User: The target is adenylyl-sulfate kinase from Rhizobium meliloti.

Target sequence: MLIILGGLPGSGKTTIARALAKRLRAVHVRVDTIEQCIRASGVPGSVVGAAGYVTAYGVAEDNLTLGHTVIADSVNGLGVTRAAWLAVADRSAAPAVELEVVCRTRRNIAAARKPGFPTYRV

Starting minibinder: MAKEKLKKVIKEILYLRKELEEIVKDSDIEIDVNPAPYLPKLLEKLRKELGSKEKVKKMVKEIEKEGIEKGYMDKNFLKFIKELFDVKN

All structures and binding outcomes here are computed, and none has been tested experimentally.

What does Glu12Lys/Val33Ile/Ala36Ser/Phe80Arg do? Glu12 touches target Met1, Val33 in the binder's strand meets target Leu99 and Tyr120, Ala36 touches target Phe117, and Phe80 covers target Pro118, Thr119 and Tyr120.

Model: Predicted binding is about the same, so the starting design remains the current lead. Lys12 and Ser36 keep their partners, Ile33 adds target Val122, and Arg80 retains only Tyr120. Gains and losses may cancel.

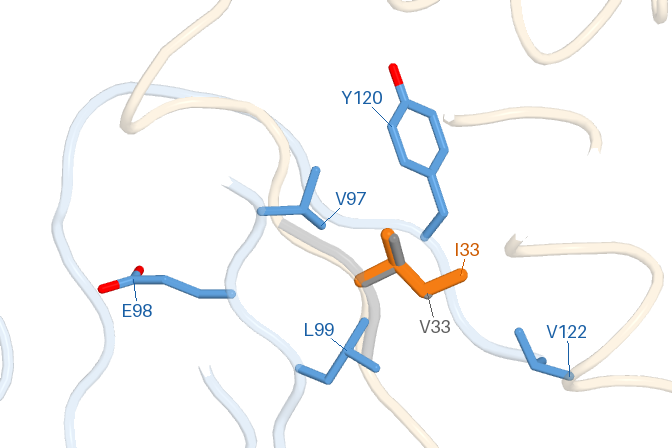
Val33Ile near target Leu99, Tyr120 and Val122, with the old side chain gray, the new one orange and target residues blue. Each close-up shows one of several predicted models, with close polar atoms joined by dashes; the discussion ignores those that don't recur across predictions.

User: And Tyr15Lys/Val24Ile/Phe80Lys/Glu83Lys? In the binder's first helix, Tyr15 rests on target Leu24 and Val24 grazes target Ile16 and Val122. In its fourth, Glu83 joins Phe80 against target Pro118.

Model: The modelled interaction is essentially unchanged. Lys15 keeps Leu24, Ile24 settles against Val122, and Lys83 loses contact. Lys80 hydrogen-bonds to the backbone of target Thr119, and its long carbon chain may stand in for the ring.

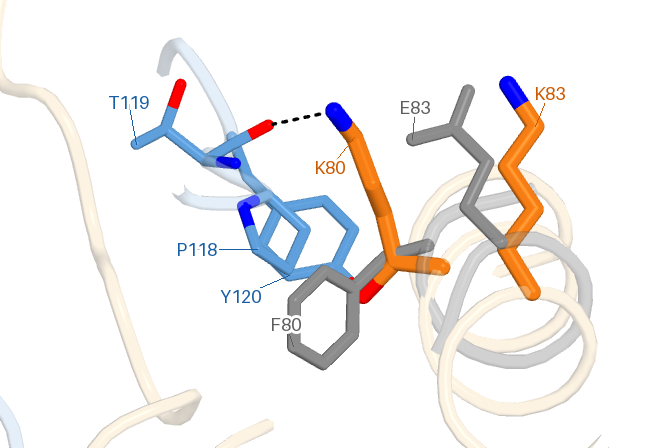
Phe80Lys/Glu83Lys beside target Pro118, Thr119 and Tyr120.

User: What about Ile13Thr/Leu16Lys/Glu21Met/Glu30Asp? Ile13 brushes target Met1, Val97 and Tyr120, Leu16 sits against target Ile3, Leu20 and Val97, and Glu21 touches target Val122. The strand's Glu30 forms salt bridges with target Arg104 and Arg121.

Model: This is predicted to weaken binding greatly, and the binder shifts position. Thr13 loses contact, Lys16 touches only Met1, Met21 keeps Val122, and Asp30 pairs with target Arg107 instead. Putting lysine's charge into a hydrophobic patch is a likely cause, though nothing isolates it.

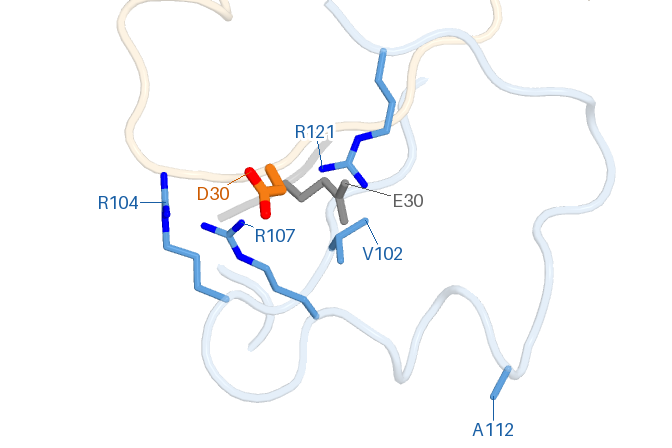
Glu30Asp near target Arg104, Arg107 and Arg121.

User: How does Glu19Asp/Glu22Gln/Glu30Asp/Asp32Asn fare? Glu19 touches target Leu24 and forms a salt bridge with target Arg23, which Glu22 skims. Glu30 and Asp32 pair with the backbone of target Val102 and Glu100.

Model: Predicted binding holds steady. Asp19 keeps the Arg23 bridge, Asp30 keeps the one to Arg104, and Asn32 adds a hydrogen bond to Glu100. Shorter acids seem adequate, so Asp30 alone probably does not explain the previous drop.

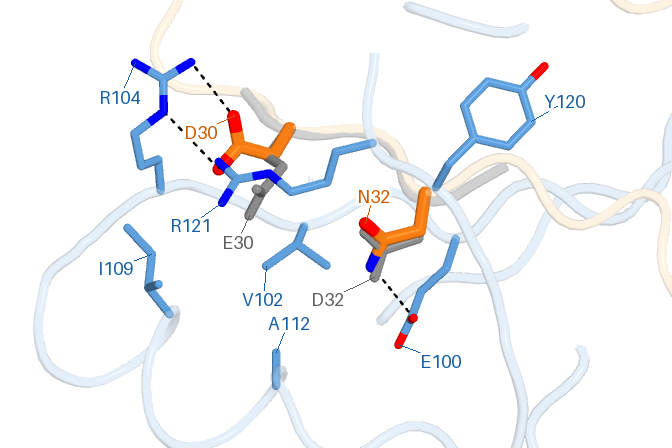
Glu30Asp/Asp32Asn along target Glu100, Val102 and Arg104.

User: Next is Asp28Arg/Ile31Tyr/Asn76Leu/Phe80Ala. Asp28, in a loop, bonds to the backbone of target Arg104. Ile31 contacts target Ile16, Leu99 and Val122, while Asn76 and Phe80 touch target Tyr120.

Model: There is little change in the modelled interaction. Arg28 keeps the backbone bond, Tyr31 keeps only Leu99, and Leu76 and Ala80 lose contact. Those two side chains appear dispensable here.

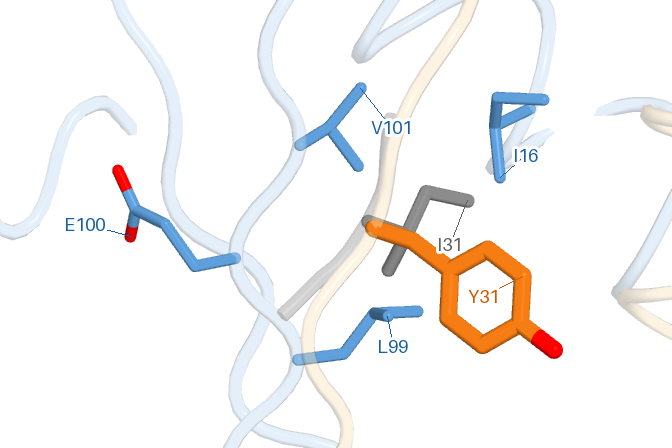
Ile31Tyr near target Ile16 and Leu99.

User: What of Glu21Gln/Val33Leu/Pro37Trp/Phe80Tyr? Pro37, in the loop after the strand, touches target Leu86 and Glu98; the others lie along the target's Pro118 to Val122 stretch.

Model: Binding is predicted to stay level. Gln21 keeps Val122, Leu33 adds target Val97 and Val122, Trp37 retains only Leu86, and Tyr80 hydrogen-bonds to the Pro118 backbone. Position 33 seems to accept larger hydrophobic groups without clear benefit.

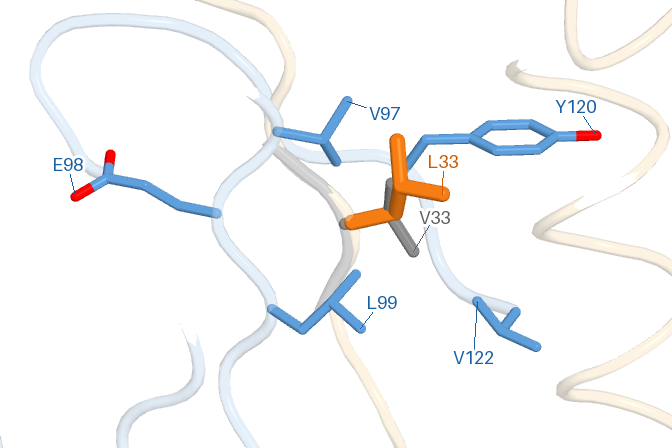
Val33Leu among target Val97, Leu99, Tyr120 and Val122.

User: And Val33Gly/Asn76Asp? Both original residues touch target Tyr120, and Val33 also bonds to its backbone and meets target Leu99.

Model: The modelled interaction gets weaker. Gly33 loses its packing and backbone bond, Asp76 makes no lasting contact, and binder Ile31 loses its bond to target Val122. Since losing the contact at 76 was tolerated before, flexible glycine loosening the strand is the likelier cause.

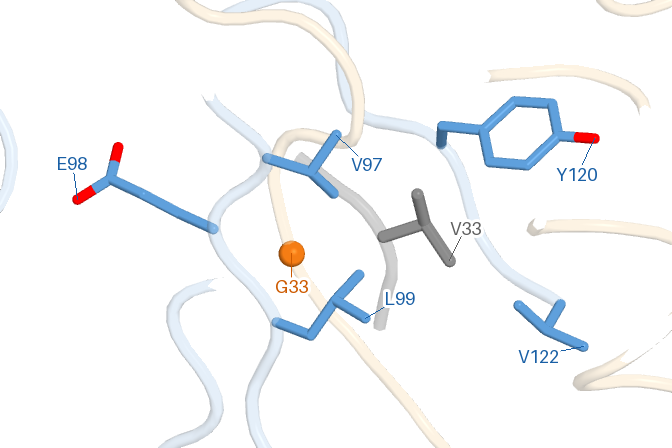
Val33Gly beside target Leu99 and Tyr120.

User: What happens with Pro37His/Phe77Leu? Pro37 lies on target Leu86 and Glu98, and Phe77, in the fourth helix, on target Tyr120.

Model: Predicted binding hardly moves. His37 keeps Leu86 and hydrogen-bonds to target Asp90, while Leu77 loses contact, so the two may offset each other.

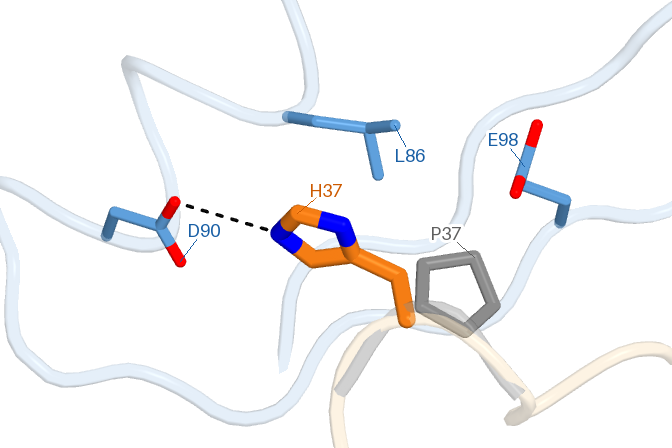
Pro37His near target Leu86, Asp90 and Glu98.

User: How about Tyr15Asn/Pro37His/Phe80Tyr? The original residues touch target Leu24, Leu86 and Glu98, and Pro118 to Tyr120, respectively.

Model: This candidate is predicted to strengthen binding and becomes the current lead. Asn15 only grazes Leu24, His37 again bonds to target Asp90, and Tyr80 rests on Pro118. The histidine's bond may help, but His37 and Tyr80 each appeared in neutral candidates, so no single substitution earns the credit.

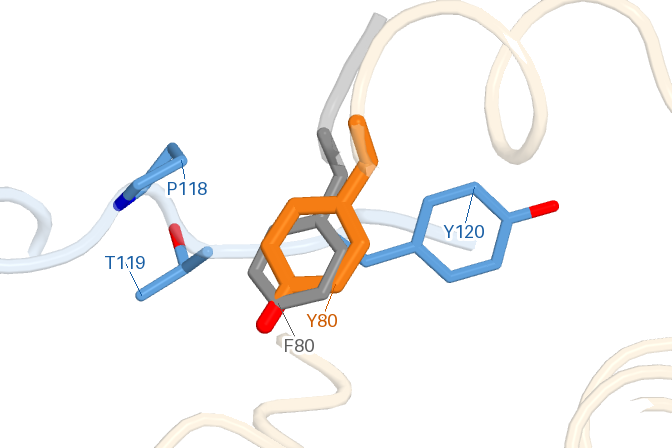
Phe80Tyr beside target Pro118, Thr119 and Tyr120.

User: From that lead, what does Glu19Ala/Asn34His/Glu83Leu/Leu84Ala do? Glu19 pairs with target Arg23, Asn34 at the strand's end meets target Glu98 and Thr119, and Glu83 and Leu84 skim target Pro118.

Model: It is predicted to weaken binding. His34 keeps its partners, Leu83 leans on Pro118, and Ala84 loses contact. Ala19 cannot form the salt bridge, and binder His37 loses its bond to target Asp90; these polar losses may be responsible.

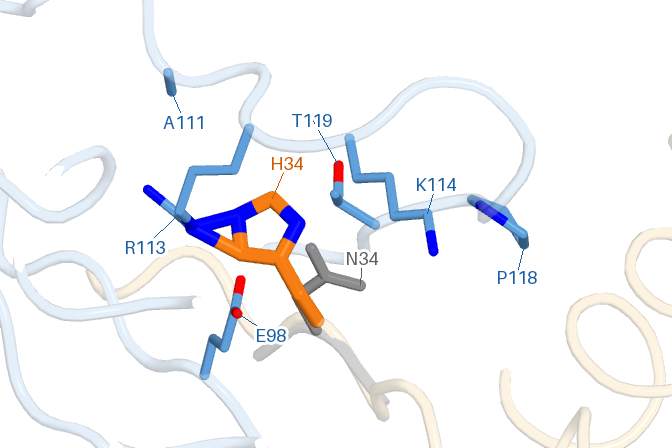
Asn34His near target Glu98 and Thr119.

User: And Ile31Ala/Lys41Phe? Ile31 lies against target Ile16 and Leu99, and Lys41, in the second helix, forms a salt bridge with target Asp90.

Model: The modelled interaction weakens. Ala31 keeps only its backbone bond to target Val122, and Phe41 makes no stable contact. Alanine probably leaves a gap that isoleucine or tyrosine can fill, but the lost salt bridge could matter as much.

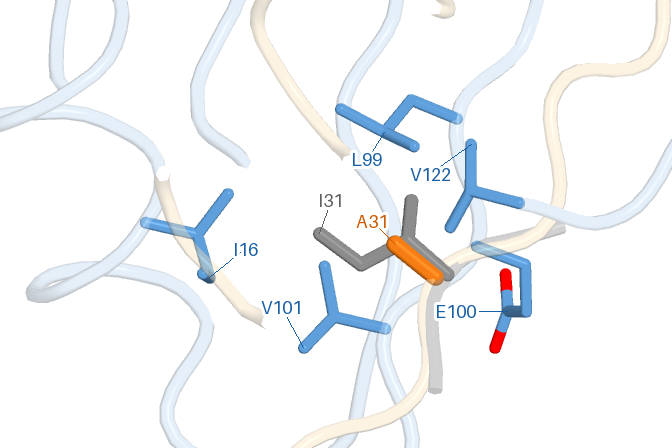
Ile31Ala near target Ile16, Leu99 and Val122.

User: What about Ile23Thr/Ser27Asn/Glu30Lys? Ile23 nestles against target Ile16, Ala19, Leu20 and Arg23, the loop's Ser27 has no steady partner, and Glu30 touches target Arg104 and pairs with Arg121.

Model: Predicted binding becomes much weaker. Thr23 loses Arg23, Asn27 touches Ile16, and Lys30 lies against Arg121 without a salt bridge. Binder Asp28 also loses its bond to Arg104. A positive charge among arginines is plausibly repelled, and polar threonine may suit its hydrophobic neighbors poorly.

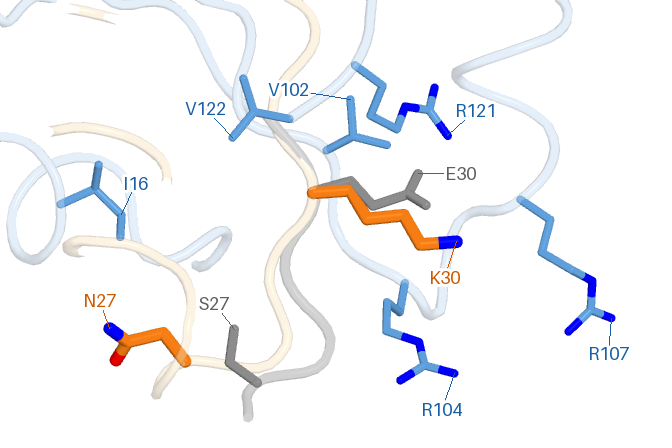
Glu30Lys/Ser27Asn near target Ile16, Arg104 and Arg121.

User: How does Ala36Gln/Leu78Met do? Ala36, in the loop, touches target Phe117; Leu78, in the fourth helix, has no steady target contact.

Model: The modelled interaction gets stronger, making this the current lead. Neither new side chain holds a lasting target contact. Binder Ile13 gains target Val97, His37 switches from target Asp90 to Glu98, and Glu30 loses its bridge to target Arg121. These contacts do not explain the gain.

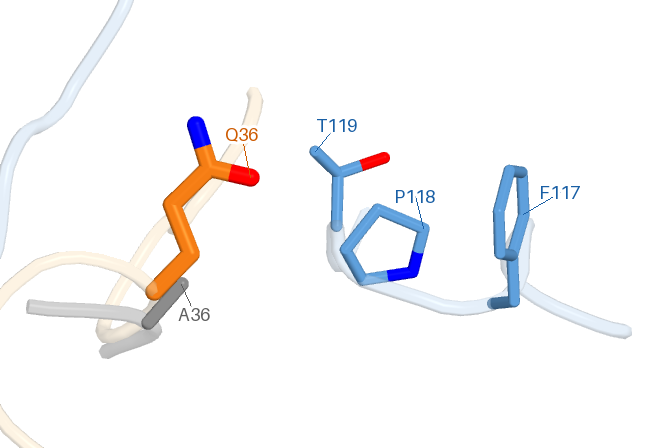
Ala36Gln near target Phe117, Pro118 and Thr119.

User: Building on that, what of Glu12Lys/Ile23Val/Asp32Ser/Val33Leu? Glu12 touches target Met1, Ile23 target Ala19, Leu20 and Arg23, and Val33 target Leu99. Asp32 forms a salt bridge with target Arg121.

Model: Binding is predicted to be much the same. Lys12 keeps Met1, Val23 meets target Ile16 and Ala19, and Leu33 adds target Val97 and Tyr120. Ser32 gives up the salt bridge but still pairs with the backbone of target Glu100, which may matter more.

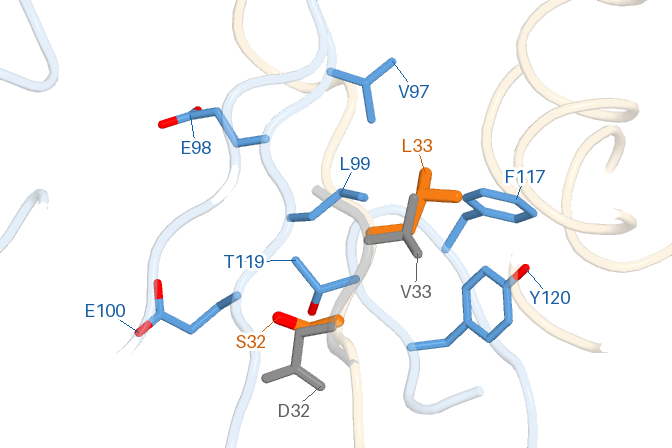
Val33Leu/Asp32Ser near target Val97, Leu99, Glu100 and Tyr120.

User: And Glu12Asp/Glu21Asp/Asn34Lys? Glu12 touches target Met1, Glu21 touches target Val122, and Asn34 bonds to the backbone of target Glu98.

Model: This is predicted to weaken binding sharply. Asp12 keeps Met1, but Asp21 loses contact. Lys34 retains the backbone bond while bringing its charge close to target Arg82. That repulsion may combine with the shorter reach at 21, where glutamine was tolerated.

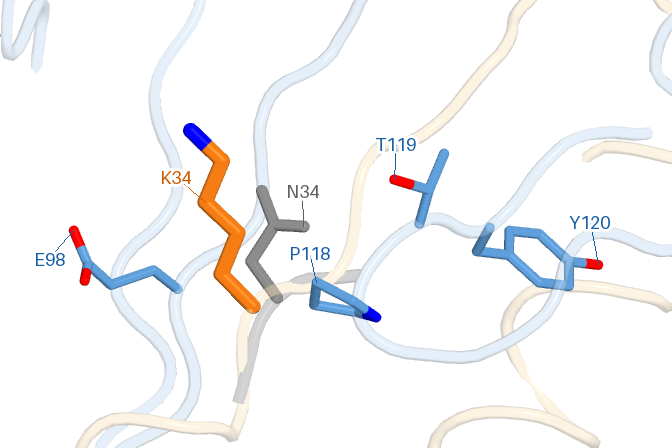
Asn34Lys near target Glu98 and Thr119.

User: What does Glu44Asp/Met59Val/Val60Ile/Val87Lys do? These sit in the binder's second, third and fourth helices, and none has a steady target contact.

Model: The modelled interaction strengthens, and this becomes the current lead. Only Lys87 reaches the target, brushing Gly116, Phe117 and Pro118. Binder Gln36 now hydrogen-bonds to the Pro118 backbone, and His37 returns to target Asp90. The effect may be indirect, through how the helices support the loop.

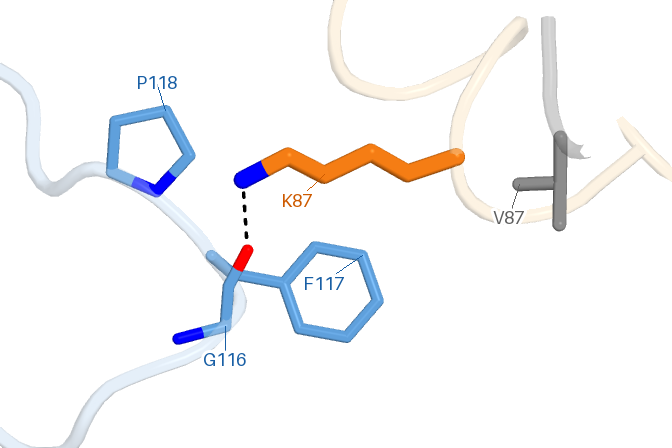
Val87Lys near target Gly116, Phe117 and Pro118.

User: Which design is best overall, and what does this target want?

Model: That last candidate is best, with far stronger predicted binding than the start. It carries Tyr15Asn/Pro37His/Phe80Tyr, Ala36Gln/Leu78Met and Glu44Asp/Met59Val/Val60Ile/Val87Lys.

Final sequence: MAKEKLKKVIKEILNLRKELEEIVKDSDIEIDVNPQHYLPKLLDKLRKELGSKEKVKKVIKEIEKEGIEKGYMDKNFMKYIKELFDKKN

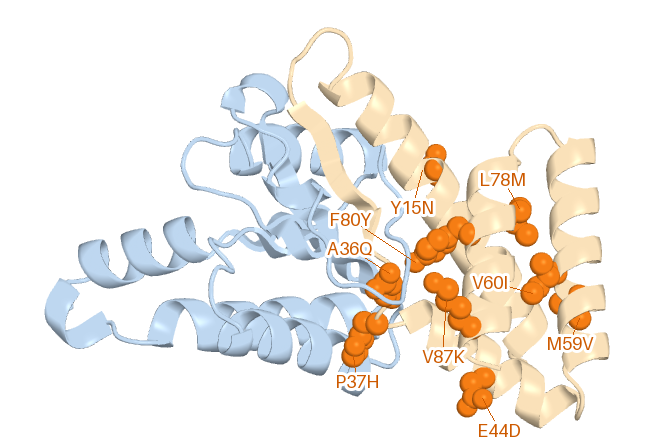
The final complex, with the target pale blue, the binder pale orange and side chains that differ from the start as orange spheres.

The predictions favor a binder strand, positions 30 to 34, paired by backbone bonds with target Glu98 to Val102 on one side and Tyr120 to Val122 on the other. They favor hydrophobic side chains at binder positions 16, 20, 23, 31 and 33, covering target Ile3, Ile16, Leu20, Val97 and Leu99.

Around that core, they favor acids at binder 19 and 30, facing target Arg23, Arg104 and Arg121, with His37 and Lys41 toward target Asp90 and Gln36 toward the Pro118 backbone. Binder position 80 tolerates varied side chains.

They disfavor lysine at binder 16, 30 or 34, glycine at 33 and alanine at 31, although each appeared only alongside other substitutions.